Redesigning a nanobody against a glutaredoxin domain-containing protein

The target was a glutaredoxin domain-containing protein from an Actinomycetes bacterium: MNNNYYIDSIILENCPYSIKAENLLKKHNIPINIITVDHDNKHKYKTSQINSFPQLYLKNKLKKDSLLLGGYDDLNYVFTKFKNKQITNKNITQFMNKYKWAKKPTLRLIQLINNNIYE

Starting nanobody, numbered sequentially along the chain: QVQLQESGGGLVQAGGSLRLSCAASGGTFSRYAMGWFRQAPGKEREFVAASNFDGVLTYYADSVRGRFTISRDNAKNTVYLEMNSLKPEDTAVYYCAASRYLRDRDPRASDVRFWGQGTQVTVSS

A model of the two together, with the target as the first chain:
Amino acid sequence: MNNNYYIDSIILENCPYSIKAENLLKKHNIPINIITVDHDNKHKYKTSQINSFPQLYLKNKLKKDSLLLGGYDDLNYVFTKFKNKQITNKNITQFMNKYKWAKKPTLRLIQLINNNIYE
Amino acid sequence: QVQLQESGGGLVQAGGSLRLSCAASGGTFSRYAMGWFRQAPGKEREFVAASNFDGVLTYYADSVRGRFTISRDNAKNTVYLEMNSLKPEDTAVYYCAASRYLRDRDPRASDVRFWGQGTQVTVSS
């Protein structure tokens, strides 16, 4: 189940926060697909929900849907709150209220960042 | 402890075709982006093709685009490289590669976690 998730990372070329996000994910052995956007094309990735880089998505290999996580600060906050921490329903609920995420994708993200990849 | 075993290399005339296979064992194949690199004598190992974790997205070096096709079968833990319209400059040792990190631009050998032992492809003129 947890093997079905990875992070899709849409980065801006030479962006320090895109580099920071990549390094954080690599440090924790999180599977990443990186799509690089030129400065000339950055306007094509502006949406009502995110207009900066990196744009990080939680993806399921078996489904088409995805969850927008946000940028580097959002990713870092998830790690700060949940990597190697005691996970309680109170902490999960507080986090979900802040980000307006559904419970199931939130739990899958927490599992992804806390699971060691055996091999 | 993923182990990668290439097969299908050999000698072929220019304009010919070969199909390389790479069987993976000893780990969870579906957690890796899979790809092929190649190394000609006296040159650094260079990217050829890659397939993302679900096989939907594929990336190719410009020198092989339109001639080579990568595919993967997660049920068989195998990645394939179909090579058509082969040229003498395609002569190299071809390496299967597994990585947790896939890039659409400038895929890096340094991102590769596991390498196969390589299979020789020789294209005669």
């Amino acid at each position: 189940m947890n093997n079905n998730y990875y992070i899709d990372s849409i980065i801006l070329e030479n962006c320090p926060y895109s580099i920071k996000a990549e390094n954080l994910l690599k440090k924790h052995n999180i599977p990443i697909n990186i799509i690089t956007v030129d400065h000339d094309n950055k306007h094509k990735y502006k949406t009502s929900q995110i207009n900066s880089f990196p744009q990080l998505y939680l993806k399921n290999k078996l489904k088409k849907d995805s969850l927008l996580l946000g940028g580097y600060d959002d990713l870092n906050y998830v790690f700060t709150k949940f990597k190697n921490k005691q996970i309680t329903n109170k902490n999960i609920t507080q986090f979900m209220n802040k980000y307006k995420w559904a419970k199931k994708p939130t739990l899958r993200l927490i599992q992804l960042i806390n699971n060691n990849i055996y091999e | 402890q993923v182990q990668l075993q290439e097969s299908g290399g050999g000698l072929v005339q220019a304009g010919g075709s070969l199909r390389l296979s790479c069987a993976a064992s000893g780990g969870t194949f579906s957690r890796y982006a899979m790809g092929w690199f190649r190394q000609a004598p006296g040159k650094e190992r260079e990217f050829v093709a890659a397939s993302n974790f679900d096989g939907v997205l594929t990336y190719y070096a410009d020198s092989v685009r339109g001639r080579f096709t990568i595919s993967r079968d997660n049920a068989k833990n195998t990645v394939y490289l179909e090579m058509n319209s082969l040229k003498p400059e395609d002569t190299a040792v071809y390496y299967c590669a597994a990585s947790r990190y896939l890039r659409d631009r400038d895929p890096r050998a340094s991102d590769v976690r596991f390498w196969g032992q390589g299979t020789q492809v020789t294209v005669s003129s």

Everything said here about structures and binding outcomes comes from computer predictions, not measurements.

The first candidate, R103H/R108H, scored far below the starting nanobody, which remained the reference. Both arginines sat in CDR3 near the positive charge of target K26, so mostly neutral histidines might have eased some repulsion. But R103 had also formed a salt bridge with target E22 and rested against target I34. The candidate could not be placed reliably on the target, and losing that bridge may have outweighed any relief.

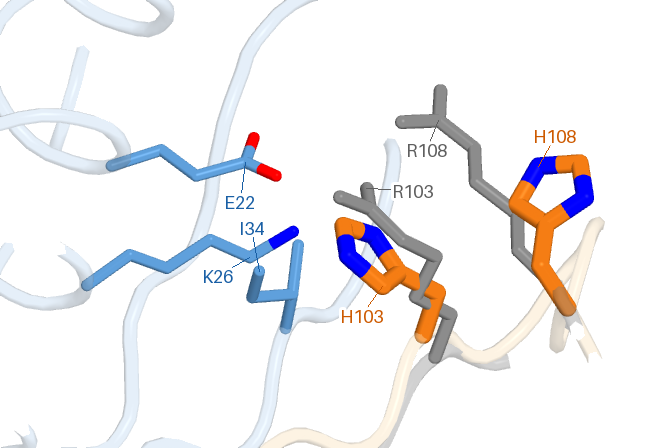
R103H/R108H beside target E22, K26 and I34, with old side chains in gray, new ones in orange and target residues in blue. Throughout, dashed lines are the polar contacts of just the one model drawn; the text follows the consensus of the predictions, so the two can differ.

With F53Q/R108H, predicted affinity fell sharply. F53, in CDR2, had laid its ring against target Y6, P31, I32 and K61, and no dependable binding mode emerged after the changes. Polar glutamine was plausibly a poor match for that largely hydrophobic patch, although R108H, shared with the previous candidate, could also have been responsible.

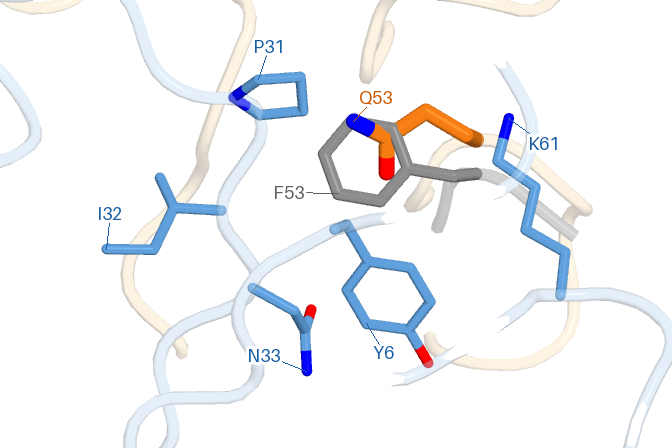
F53Q with target Y6, P31, I32, N33 and K61.

F53T/L102W came out far behind in the prediction. Threonine could cover much less of the patch under F53. In CDR3, L102 had paired its backbone with those of target I32 and I34, as neighboring strands do in a sheet. Tryptophan can form the same hydrogen bonds, but its bulk might have disturbed the pairing. The modelled complex was too uncertain to separate these possibilities.

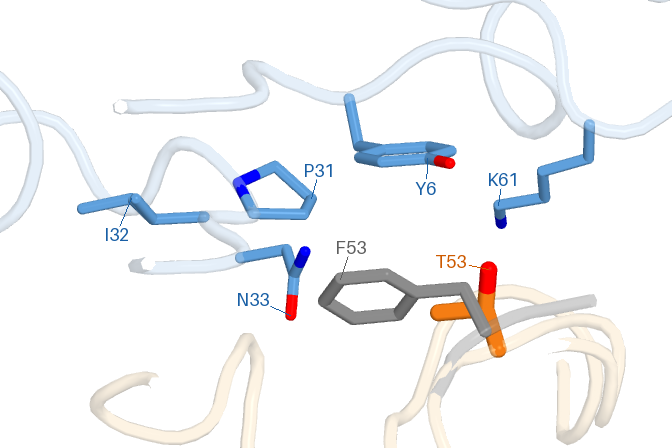
F53T laid onto the earlier design's pose, near target Y6, P31, I32 and K61.

The pair N52G/D111P also scored far below the reference. N52 in CDR2 had only grazed target Y6, whereas D111 in CDR3 had formed a salt bridge with target K26. Proline removed that charge and restricts the backbone, while glycine loosens it. Either lost attraction or altered loop shape could explain why the candidate found no convincing position.

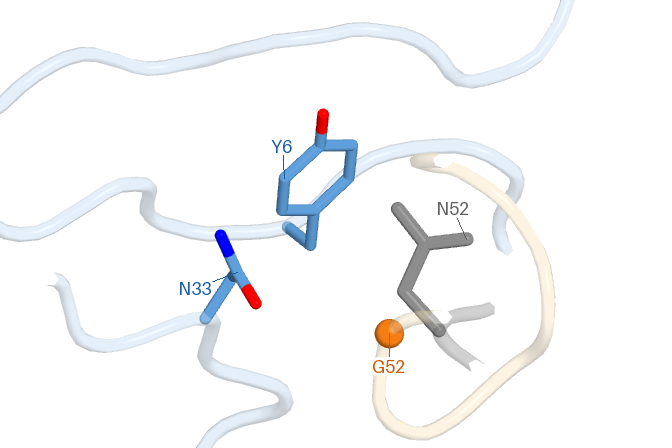
N52G next to target Y6 and N33.

Predicted affinity fell steeply for F53T/R105N. Besides removing the CDR2 ring, this replaced a CDR3 arginine that had leaned on target T36 and formed a salt bridge with target D38. Short, neutral asparagine cannot supply that charge pair. With no trustworthy placement to inspect, the cost could not be divided between the changes.

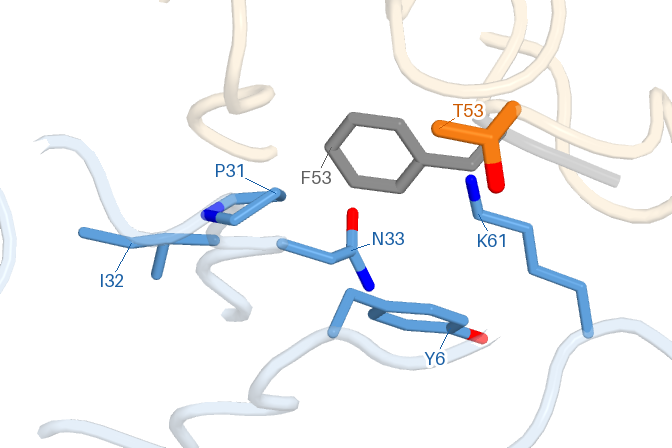
F53T superimposed on the earlier design's pose, with target Y6, P31, I32 and K61.

F53S/Y101W finished far behind the reference in the prediction. Y101, in CDR3, had nestled against target K26 and I32 and hydrogen-bonded to the K26 backbone. Tryptophan is larger and lacks the tyrosine hydroxyl, so it may have fitted poorly, while serine offered little to replace the F53 ring. The candidate's binding mode was left unresolved.

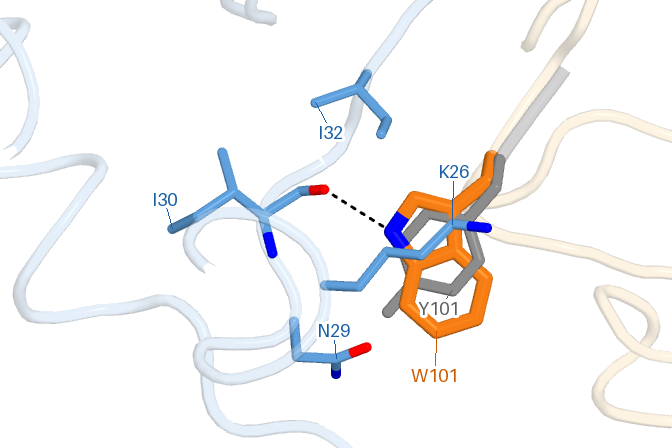
Y101W among target K26, N29, I30 and I32.

R100N/L102Y scored about level with the reference and was not carried forward. Both CDR3 positions kept their backbone hydrogen bonds, N100 to target I32 and Y102 to target I32 and I34. Position 100 stopped touching target N29, and Y102 gained packing against target N33, while binder Y59 lost its hydrogen bond to that residue. Gains and losses may have cancelled. These positions apparently tolerated some variety, perhaps because their hydrogen bonds came from the main chain.

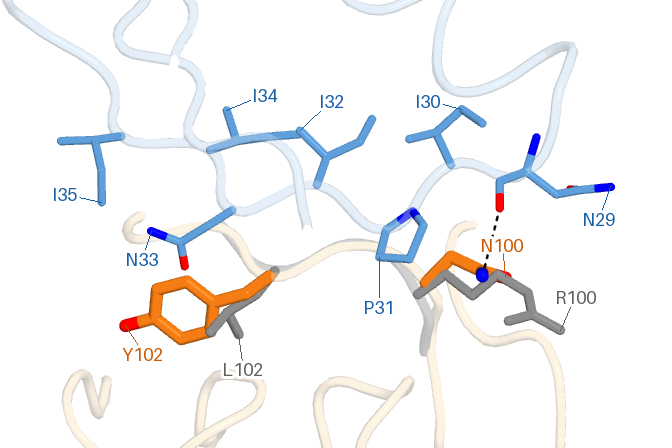
R100N/L102Y along target residues N29 through I35.

For R31S/R100G, predicted affinity fell. R31 in CDR1 had both touched and hydrogen-bonded to target N3, and R100 had lain against target N29. The much smaller replacements gave no reliable complex. Serine may have lacked the reach, and glycine may have made the segment that paired with target I32 too flexible.

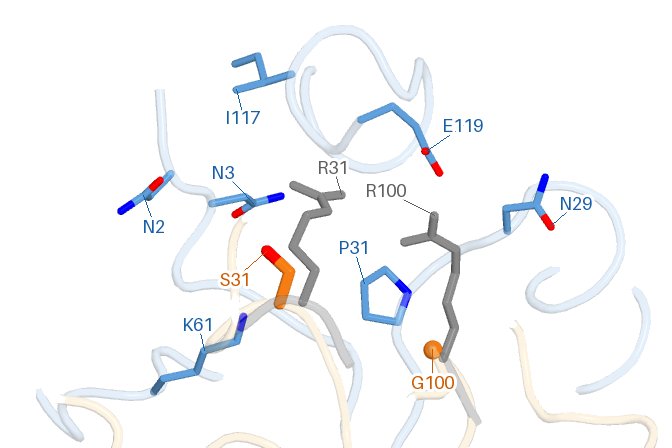
R31S/R100G with target residues including N3, N29 and P31.

The combination F53T/R100T scored far below the reference, which was still the starting nanobody. It shortened the side chains facing the target's Y6 patch and N29, and the binder's position became uncertain. Since an earlier candidate had given up R100 without a net penalty, suspicion fell more on the missing ring, though neither change was tested alone.

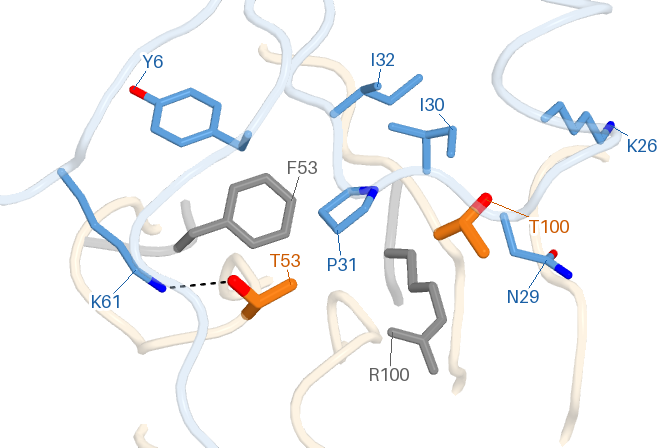
F53T/R100T with target Y6, N29, P31, I32 and K61.

With L102V/D111E, predicted affinity rose sharply, and this candidate became the reference. V102 kept the backbone bonds to target I32 and I34 and added packing against target N33. Valine is branched close to the backbone and favors extended strands, which may have suited this pairing. E111 retained the salt bridge to target K26 with a longer side chain, though it also approached the negative charge of target E22. These modest contact differences did not fully explain so large a gain, and neither change could take sole credit.

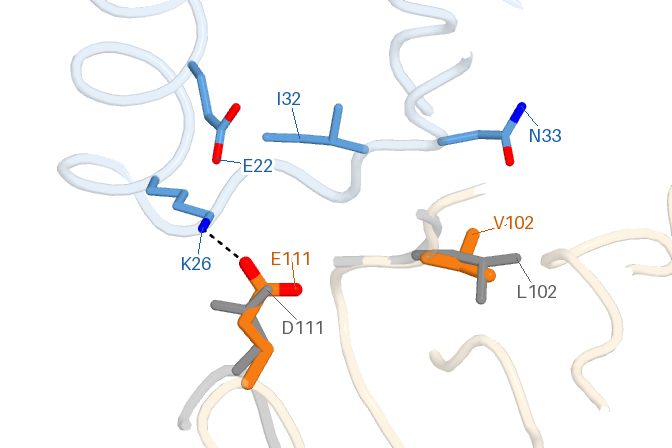
L102V/D111E beside target E22, K26, I32 and N33.

Built on that new reference, F53W/Y59Q came out far behind in the prediction. F53 had covered target Y6, P31 and I32; W53 reached target K61 but left P31. Also in CDR2, Q59 made no lasting contact where tyrosine had hydrogen-bonded to target N33. Binder D54 lost its packing on target K61, and binder R105 its bridge to target D38, although E111 gained packing on target K26. The effects thus seemed to spread beyond the changed residues.

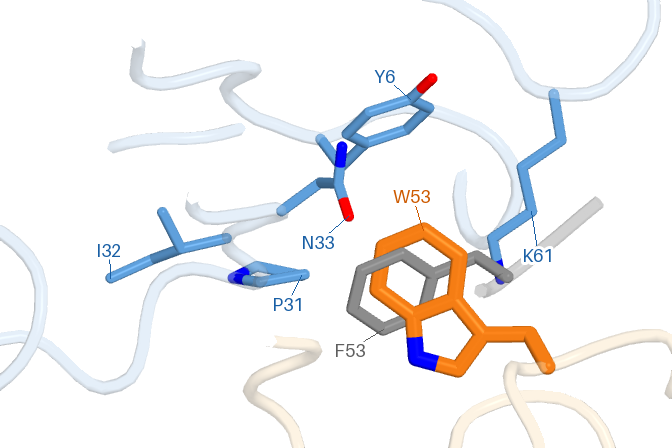
F53W against target Y6, P31, I32, N33 and K61.

F53T/R100T, now tried with V102 and E111 in place, again scored far below the reference. In this background R100 had touched target N29 and I117 and formed a salt bridge with target E119, alongside its backbone bond. Threonine offered neither the reach nor the charge, and the F53 ring was gone too. No credible binding mode emerged, so the improved CDR3 did not rescue the pair.

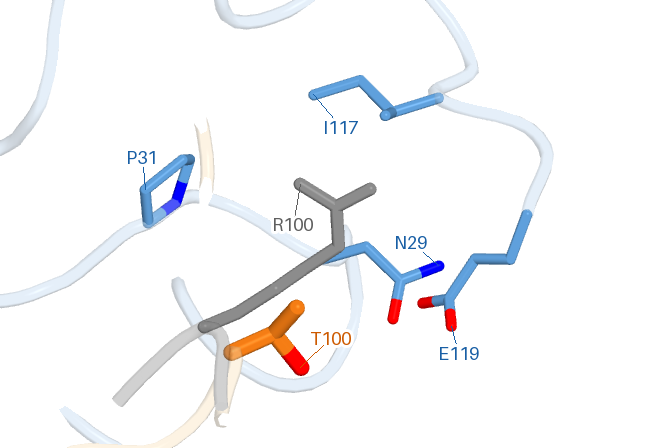
R100T laid onto the earlier design's pose, near target N29, P31, I117 and E119.

Predicted affinity fell a long way with R31P/F53W. R31 had rested on target N3 and I117, whereas P31 touched target Y118 instead. W53 kept target Y6, P31 and I32 and added N33 and K61, so wider contact at this position did not guarantee a better candidate. Proline may have distorted CDR1, or tryptophan may have fitted awkwardly; the contacts did not settle which.

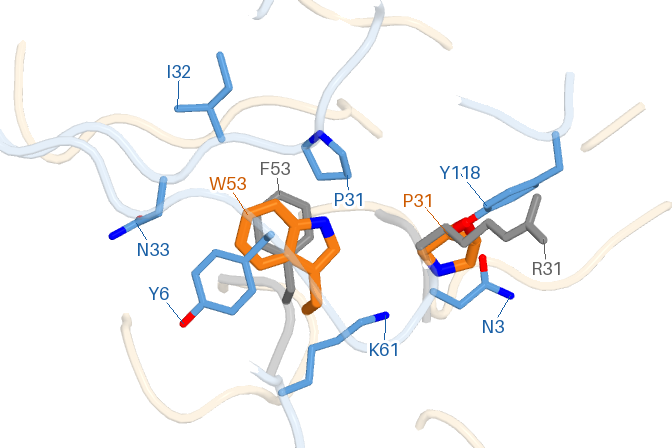
R31P/F53W with target N3, Y6, P31, K61 and Y118.

Y101F/D104G landed far behind the reference in the prediction. F101 sat against target K26 and I32 just as tyrosine had. The visible loss was further along CDR3, where D104 had hydrogen-bonded to the backbones of target I34 and T36 and packed against I35. G104 merely brushed I34, and binder R105 lost its own bond to the T36 backbone. Glycine probably let this end of the paired strand fray, although a cost from Y101F could not be excluded.

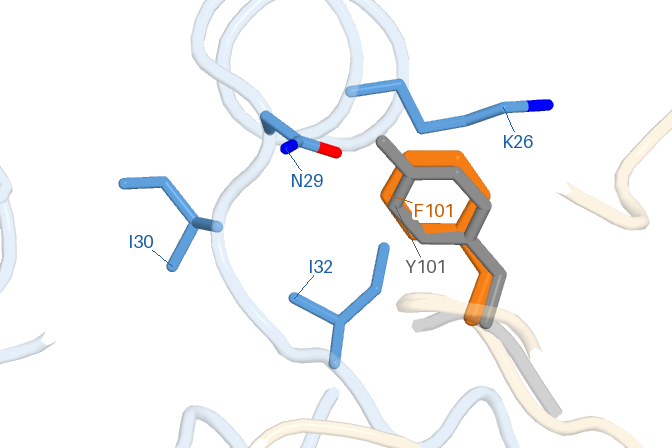
Y101F among target K26, N29, I30 and I32.

R100L/P107I scored above the reference and replaced it. L100 gave up the salt bridge to target E119 but kept the backbone bond to I32 and the packing on N29 and I117, and it added target P31. Leucine plausibly suited the nonpolar surface of P31 and I117. Position 107, also in CDR3, made no persistent target contact before or after, so any effect there was presumably indirect. Elsewhere, binder R31 and D104 gained hydrogen bonds to the target's N29 backbone and T36 respectively, and F53 reached target N33. In exchange, binder Y59 and V102 lost their contacts with N33, and D104 its packing on target I35.

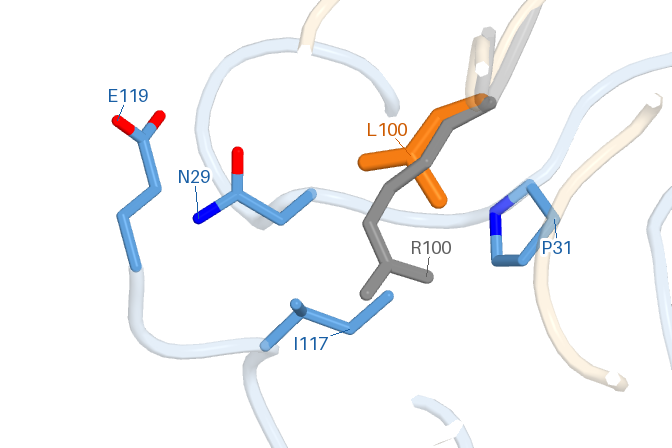
R100L beside target N29, P31, I117 and E119.

The best design overall carried R100L/L102V/P107I/D111E and scored far above the start, with a confidently predicted interface: QVQLQESGGGLVQAGGSLRLSCAASGGTFSRYAMGWFRQAPGKEREFVAASNFDGVLTYYADSVRGRFTISRDNAKNTVYLEMNSLKPEDTAVYYCAASLYVRDRDIRASEVRFWGQGTQVTVSS

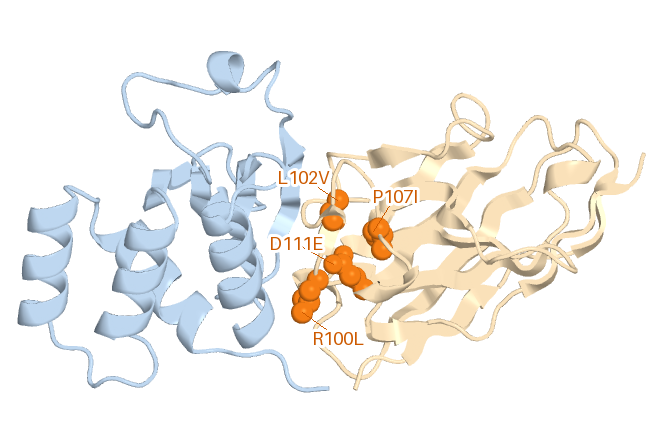
The whole final complex, with the target in pale blue, the binder in pale orange and side chains that differ from the start as orange spheres.

For this target, the predictions favored a CDR3 that paired like a strand with target I32 and I34 through the backbones of binder positions 100, 102 and 104. The best version had hydrophobic leucine at 100 against target P31 and I117, compact valine at 102, and aspartate at 104 hydrogen-bonding to target T36. Around that strand, an aromatic ring at 101 lay on target K26 and I32, while binder R103, E111 and R113 met opposite charges on target E22, K26 and E119 respectively. Outside CDR3, the favored design kept F53 on the patch around target Y6 and P31, and R31 near target N29 and I117.

The predictions argued against replacing F53, since every candidate that did so scored far lower, whether the new side chain was small, polar or a larger aromatic. They also disfavored candidates that put glycine or proline into the contacting loops or removed the charges facing target E22 and K26. Because all changes came in pairs, these preferences for individual positions remain inferences.